# Tuning a nanobody against a DUF3800 domain-containing protein

The target is a DUF3800 domain-containing protein from the Bacteroidota/Chlorobiota group: MTYDLFLDESCHLEHDGISIMTLGYVKVPHLVSKDLRLGIRSIKEKHGKFKELKWSKFSAKNLDLYKELVDYFFETPLEFSCILVKYKERLDHSDFNMGKHDNYYYRIIFHLLQPMPTNGDYRIFIDYKDTKGKEKLSKIKEYLNEKCAGVSPFRRFQHLRSHENEFFQLTDLFIGAIAYKSRTNIKDNLPANPAKLEFVQYLEAKSGFCLDEGTTPWETKFKISDHQAPLRQ

The binder, a nanobody, starts as: ELQLVESGGGLVQAGGSLTVSCAASGRPVSRLDMGWSRQAPGKERELVAVIFRGGYLAYADTVKGRFTISRDNAKNTLYLQMNSLKPEDTAMYYCAAEVYDSRPSEYWGQGTQVTVSG

Predicted structure:
């Protein structure tokens, strides 16, 4: 079966003063991609939301909308996976800033995608925001092809057109909530937000997992891989 | 370790009905994404119907309204009920399952032939 993966990231990586980074995707069975996207759009329209949802513009007025999107996710064959990177400040700057072949970001992308079956058919989508998105997609493709030794289940790499961005909005909502929970627990410089906390608690209740911890290795519906930056010897 | 065995194929007249079955062993069908694909001679294999673990159903446009996928968790069996059959439905019908925590992660049966005459 063909699957579409809508990748996104949260928290600027190296220089933002934040110890948390998330990289994740919503996984969509291609056969039902249009129907599922229209379902998200219908829920948004039901709540009067016609513009793009972003975690950075989280509004308490939309709390019922966010909860209904969570319910929709768990009622449909949508899947989510992310890597939660804690203690980002422990990263070796040479791994982060040095060169094209040791880029930590692309290693984490590979680990995020590594569980995919080699006989599968996966399409990688990145939001069409600017020319950096195009370069990023090309680098992801190059890195995956190298690591898979030319036998890659990642068959297509595309920028998403605007009419398919609802899956990015769901990815952004989840990785935003996951990053928020971890930042709250490490007492990062993050002001309290009762509505965000209520949403996090709703998502924890529906998923059955704490958002600041890894899920079980066999989890497929809503997966969090806890990835602590290695301590230096 | 997961094994899939199709049965119930045969010859049927156009406009008729047929049900094909897929008996699974080694894993509960309730925990699998399962489906039917078909391959006519000289054509590529095409996905026909899918039932996801949560019960969500999907059909190819060519069979919507005529075919019904279902499963019986107690018998560990997947079904495809085919109604209003057409000569172009003639194909080898394959049962498939996706298993996330296994290598290989995708399992196929050997297929069952469906032939629609007239």
């Amino acid at each position: 079966m063909t699957y579409d993966l809508f990748l996104d990231e949260s928290c600027h990586l190296e220089h933002d003063g934040i110890s948390i980074m998330t990289l994740g995707y919503v996984k969509v069975p291609h056969l039902v991609s249009k129907d599922l996207r229209l379902g998200i759009r219908s829920i948004k329209e039901k709540h009067g939301k016609f513009k793009e949802l972003k975690w950075s513009k989280f509004s308490a007025k939309n709390l019922d909308l966010y909860k209904e999107l969570v319910d929709y996710f768990f009622e449909t064959p949508l899947e989510f996976s992310c890597i939660l990177v804690k203690y980002k400040e422990r990263l070796d700057h040479s791994d982060f800033n040095m060169g094209k072949h040791d880029n930590y970001y692309y290693r984490i992308i590979f680990h995020l995608l590594q569980p995919m079956p080699t006989n599968g058919d996966y399409r990688i989508f990145i939001d069409y925001k600017d020319t950096k998105g195009k370069e990023k997609l090309s680098k992801i493709k190059e890195y995956l092809n190298e690591k898979c030794a030319g036998v890659s289940p990642f068959r297509r790499f595309q920028h998403l057109r605007s009419h398919e961005n609802e899956f990015f909005q769901l990815t952004d909502l989840f990785i935003g909530a996951i990053a928020y929970k971890s930042r709250t627990n490490i007492k990062d410089n993050l002001p309290a937000n009762p509505a965000k906390l209520e949403f996090v608690q709703y998502l924890e209740a529906k998923s059955g997992f704490c958002l600041d911890e890894g899920t079980t290795p066999w989890e497929t519906k809503f997966k969090i891989s806890d990835h602590q930056a290695p301590l230096r010897q | 370790e997961l094994q899939l065995v199709e049965s119930g194929g045969g010859l049927v007249q156009a406009g008729g009905s047929l049900t094909v079955s897929c008996a699974a062993s080694g894993r509960p069908v309730s925990r699998l994404d399962m489906g039917w694909s078909r391959q006519a001679p000289g054509k590529e294999r095409e996905l026909v119907a899918v039932i996801f673990r949560g019960g969500y159903l999907a059909y190819a446009d060519t069979v919507k309204g005529r075919f019904t996928i279902s499963r019986d968790n107690a018998k560990n069996t997947l079904y495809l009920q085919m109604n209003s059959l057409k000569p172009e439905d003639t194909a080898m019908y394959y049962c498939a399952a996706e298993v996330y925590d296994s290598r290989p992660s995708e399992y196929w049966g050997q297929g069952t032939q469906v032939t629609v005459s007239g």

Numbering is sequential along each chain, without an antibody scheme. The site on the target combines nonpolar residues (M1, P29, L31, V32, L36, P77), side chains with polar groups (Y3, K27, E79, Y122, T220) and a loop running from P115 to G120. Binding has not been measured, and every structure and outcome here is a computational prediction.

Each mutant is built from and compared with the incumbent, the best design so far. Its swaps carry forward only if it takes over.

## 1. A58L and E98I

Together, A58L and E98I are expected to reduce affinity sharply. In the incumbent, A58 in CDR2 rests against target L31, while E98 in CDR3 hydrogen-bonds to target Y3. Leucine may crowd the first contact, and isoleucine's side chain cannot make the second, but the mutant cannot be placed reliably enough to check.

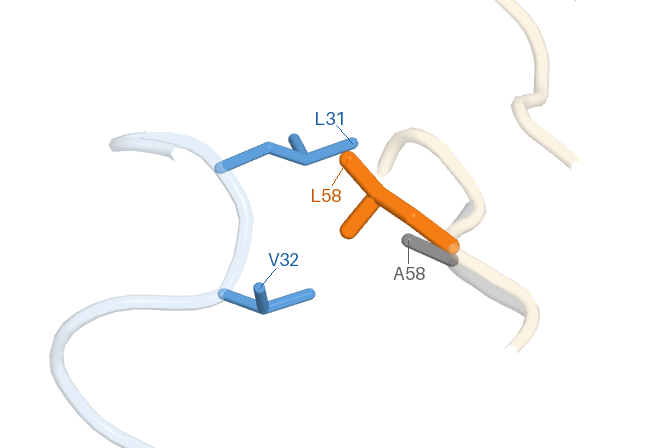
A58L overlaid on the incumbent's pose, with the old side chain gray, the new one orange, and target L31 and V32 blue. Throughout, dashed lines are the polar contacts of just the one model drawn; the text follows the consensus of the predictions, so the two can differ.

## 2. V50Q, F52H and R103Y

This mutant, with V50Q, F52H and R103Y, is predicted to bind far worse. CDR2 residues V50 and F52 originally cover target M1, and F52 also meets P29 and P77; R103 in CDR3 has no stable partner. The new pose is uncertain, but polar replacements plausibly suit this greasy patch poorly.

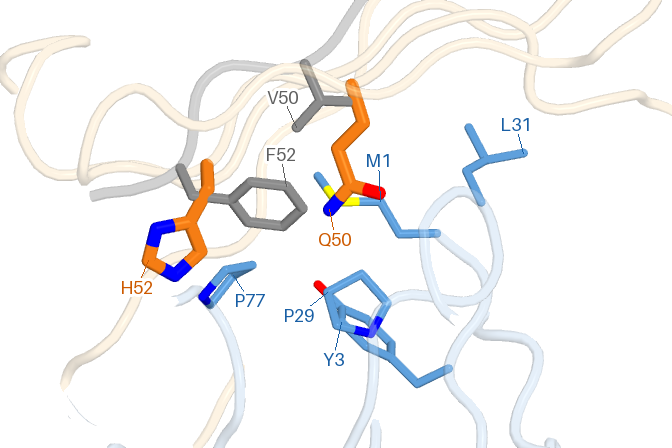
F52H and V50Q beside target M1, P29, L31 and P77.

## 3. E98L

On its own, E98L is predicted to be deleterious. Leucine lies against target M1 but gives up glutamate's hydrogen bond and packing with target Y3. A nonpolar contact apparently cannot replace that polar pairing.

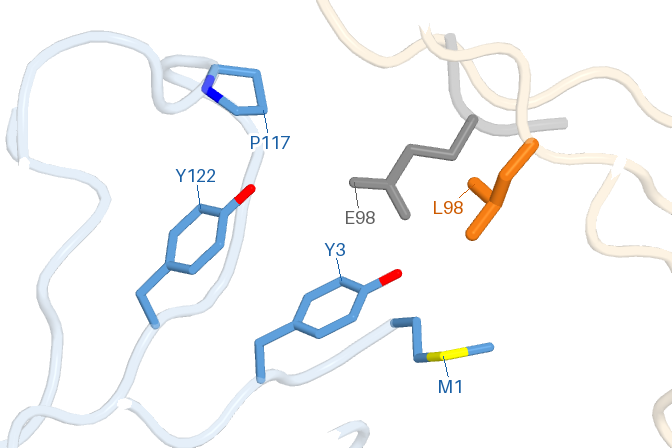
E98L near target M1, Y3, P117 and Y122.

## 4. F52W, R53H and R103F

Combining F52W, R53H and R103F is expected to reduce affinity greatly. The incumbent's R53, in CDR2, forms a salt bridge with target E79 and a hydrogen bond with T220. Histidine is shorter and mostly uncharged, while tryptophan may overfill F52's place by the target prolines. Without a dependable pose, these remain guesses.

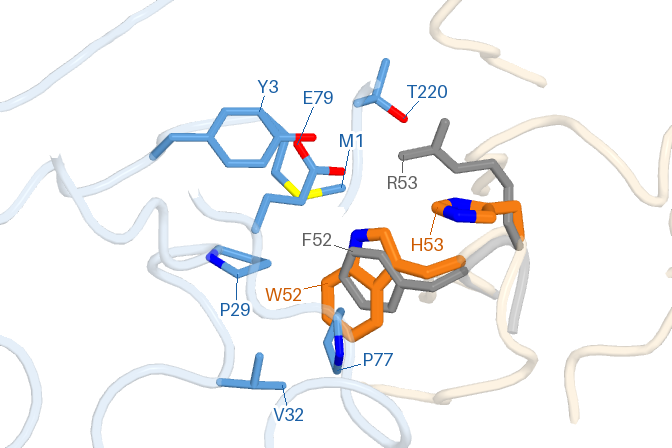
F52W and R53H overlaid on the incumbent's pose, near target P29, P77, E79 and T220.

## 5. S105Y

The CDR3 swap S105Y is expected to enhance affinity. Serine sits against target P117, whereas the longer tyrosine both leans on and hydrogen-bonds to target N119. Binder Y100 and P104 now meet target P117 and P115, respectively, and binder E98 hydrogen-bonds to the backbone of target M1, suggesting that the whole loop seats more snugly. This mutant becomes the incumbent.

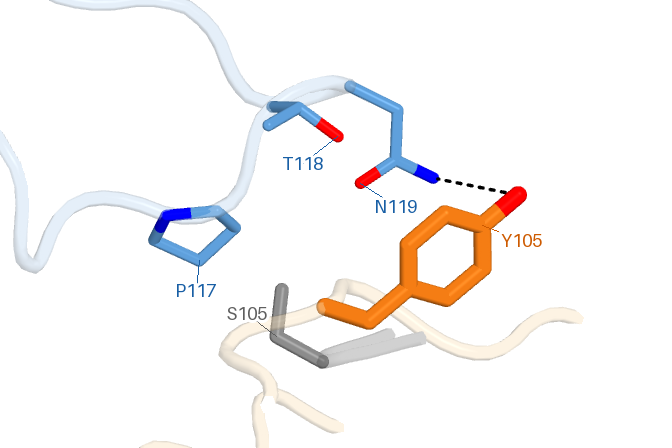
S105Y beside target P117, T118 and N119.

## 6. Y56I, A58T and E106D

The trio Y56I, A58T and E106D is predicted to be strongly deleterious, and its placement is unresolved. Beforehand, Y56 in CDR2 covers target V32 and P77, A58 meets target L31, and E106 in CDR3 hydrogen-bonds to target M1 and N119. Losing the ring, enlarging position 58 or shortening the acid could each contribute.

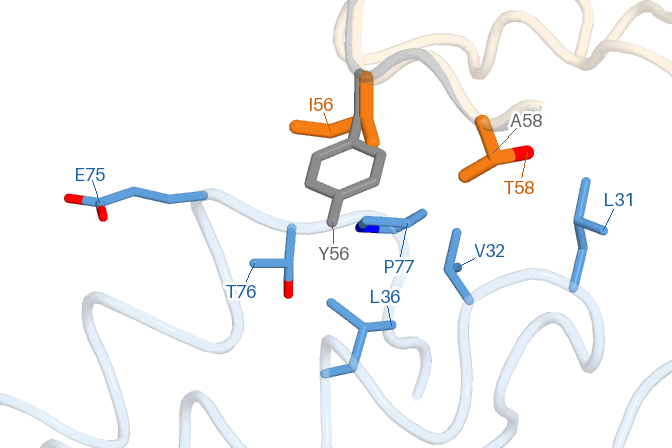
Y56I and A58T overlaid on the incumbent's pose, near target L31, V32 and P77.

## 7. S102M

With S102M, the nanobody is predicted to bind worse. This CDR3 serine has no lasting contact, and methionine only grazes target P115 and P217. Meanwhile, binder E98 loses its hydrogen bond to the backbone of target M1, so the added bulk may unsettle the loop.

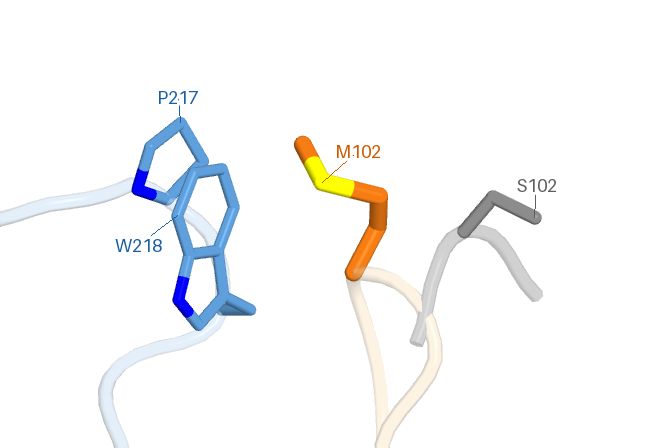
S102M near target P217 and W218.

## 8. R103N and E106I

Pairing R103N with E106I is predicted to be beneficial. Binder position 103 has no regular partner before or after. Isoleucine at 106 trades a hydrogen bond to target M1 for packing against P117 and N119, keeping its backbone hydrogen bond to N119, although binder Y105 loses its own bond there. A nonpolar side chain plausibly suits the proline, but neither swap is tested alone. Both join the incumbent.

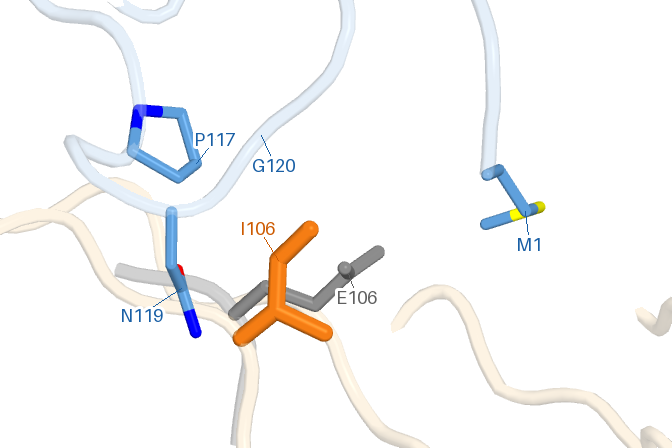
E106I beside target M1, P117, N119 and G120.

## 9. Y56R, D101I and I106D

Introducing Y56R, D101I and I106D is expected to reduce affinity severely. In the incumbent, Y56 lies on target T76 and P77, I106 lies on target P117 and N119, and D101 in CDR3 merely brushes target W218. No trustworthy pose emerges, perhaps because two packing positions now carry charges that are costly to bury.

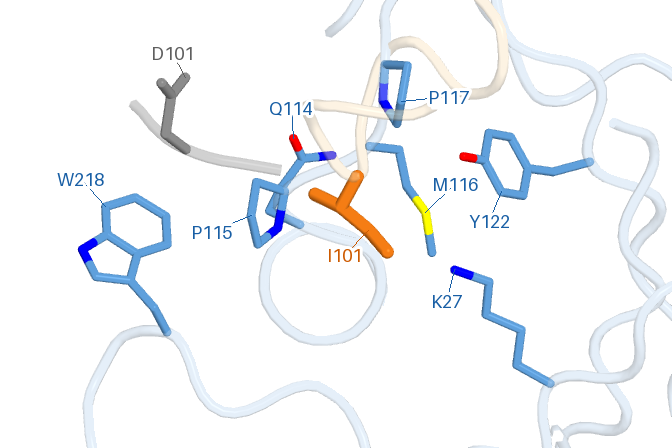
D101I overlaid on the incumbent's pose, near target K27, P115, P117 and W218.

## 10. F52L, P104V and I106Q

A mutant carrying F52L, P104V and I106Q is predicted to bind much worse. Leucine keeps target P77 but loses M1 and P29. Where the CDR3 proline spans target P115 to P117, valine holds only P117, and glutamine makes just glancing contacts. The pose shifts and binder L47 and V50 leave target M1, consistent with a broad loss of shape fit.

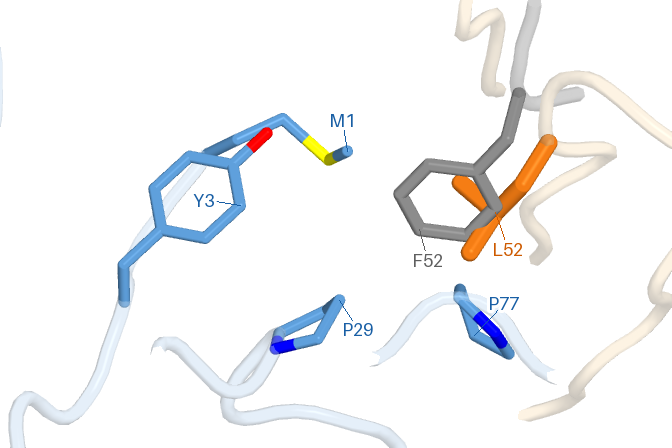
F52L among target M1, Y3, P29 and P77.

## 11. V50L, R53K and A58M

The swaps V50L, R53K and A58M are predicted to be highly deleterious. Lysine keeps arginine's charge but loses its links to target E79 and T220. As the nanobody shifts, L50 only skims target M1 and L31, and position 58 moves from target L31 to V32. Arginine's reach and compact side chains at 50 and 58 may all matter.

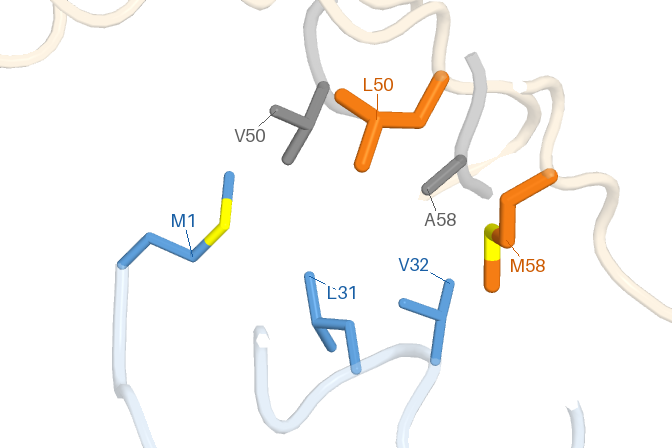
V50L and A58M beside target M1, L31 and V32.

## 12. E98D and I106L

With E98D and I106L, the design is predicted to bind far worse. Aspartate still hydrogen-bonds to target Y3 but loses the packing there and its contacts with M1. Leucine scarcely reaches target N119, losing the backbone hydrogen bond and the P117 contact. Both swaps preserve chemical class, which points to length and branching.

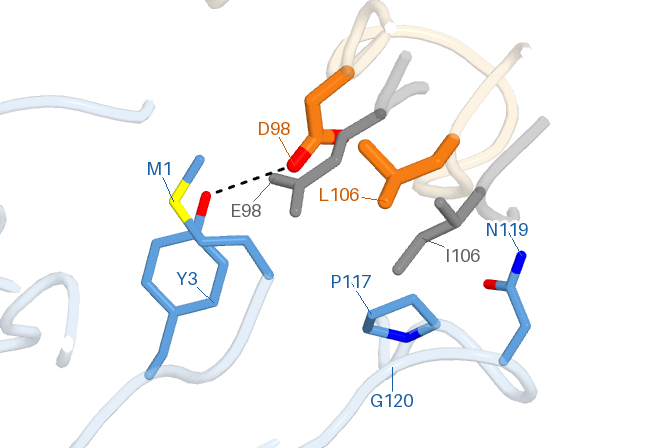
I106L and E98D near target M1, Y3, P117 and N119.

## 13. D101M

The single swap D101M is expected to reduce affinity. Methionine makes only faint contact with target P217 and W218, little more than aspartate does. The cost seems indirect: binder Y100 loses its hydrogen bond to target K27 and its packing on P117, while binder S102 parts from target W218.

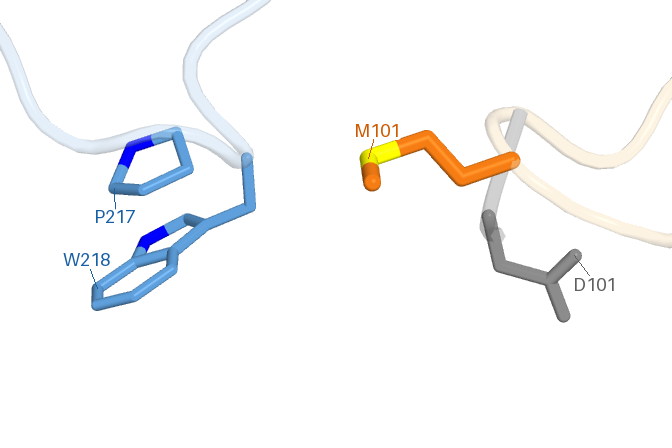
D101M near target P217 and W218.

## 14. D33N, A58G and Y59E

The mutant with D33N, A58G and Y59E is predicted to bind better. D33 in CDR1 holds a negative charge near target E79; neutral asparagine removes that likely repulsion, rests on target M1 and hydrogen-bonds to Y3. In CDR2, G58 and E59 touch target L31 only lightly, but V50, F52 and Y56 gain contacts with target L31, V32 and L36, respectively. The credit cannot be divided, and all three swaps enter the incumbent.

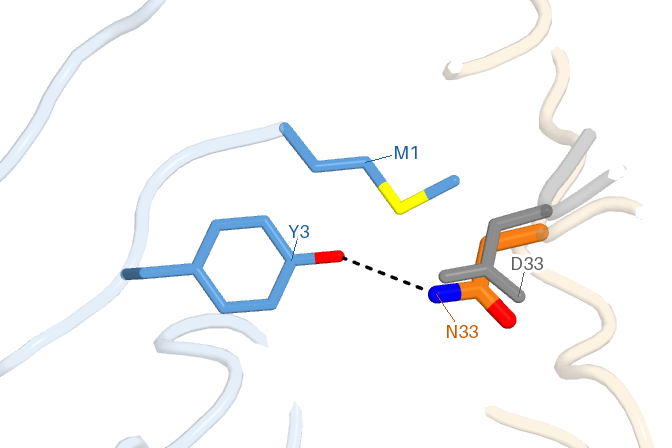
D33N beside target M1 and Y3.

## 15. N33E and Y105P

Making N33E and Y105P is predicted to be severely deleterious. Glutamate keeps the hydrogen bond to target Y3 but loses M1 and restores a negative charge. Proline gives up tyrosine's contact with target N119 and may distort CDR3, where E98 loses its packing and Y100 its bond to target K27.

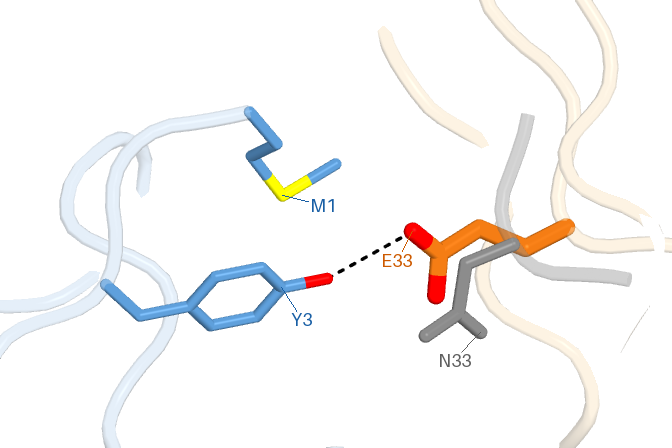
N33E beside target M1 and Y3.

## The resulting design and what the target wants

Mutant 14 is the overall best and is predicted to bind far better than the start. It carries D33N, A58G, Y59E, R103N, S105Y and E106I: ELQLVESGGGLVQAGGSLTVSCAASGRPVSRLNMGWSRQAPGKERELVAVIFRGGYLGEADTVKGRFTISRDNAKNTLYLQMNSLKPEDTAMYYCAAEVYDSNPYIYWGQGTQVTVSG

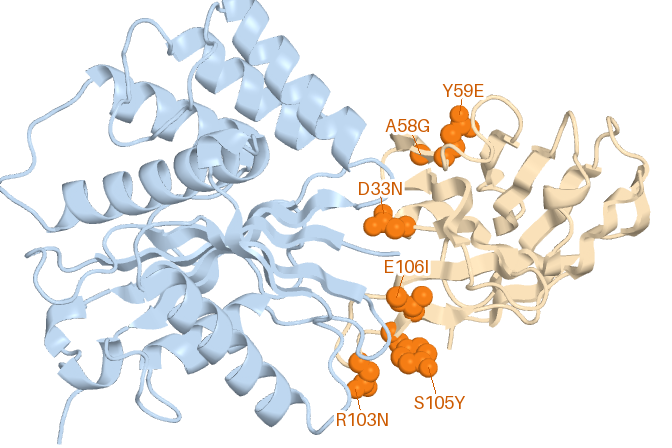
The final complex, with the target pale blue, the binder pale orange and side chains that differ from the start as orange spheres.

The predictions favor nonpolar cover for target M1, P29, L31, V32, L36 and P77, supplied by the binder's framework L47 and by V50, F52 and Y56, with a small residue at 58. Along the target loop from P115 to N119, they favor binder P104, a tyrosine at 105 and a branched isoleucine at 106.

The preferred polar contacts are specific: a neutral amide at 33 and glutamate at 98 for target Y3, arginine at 53 for target E79 and T220, and tyrosine at 100 for target K27 and Y122.

Single swaps argue against leucine at 98 and methionine at 101 or 102. Combined swaps suggest, less firmly, avoiding an acid at 33, bulk at 58, charged or polar replacements at the nonpolar packing positions, and even close relatives of R53, E98 and I106.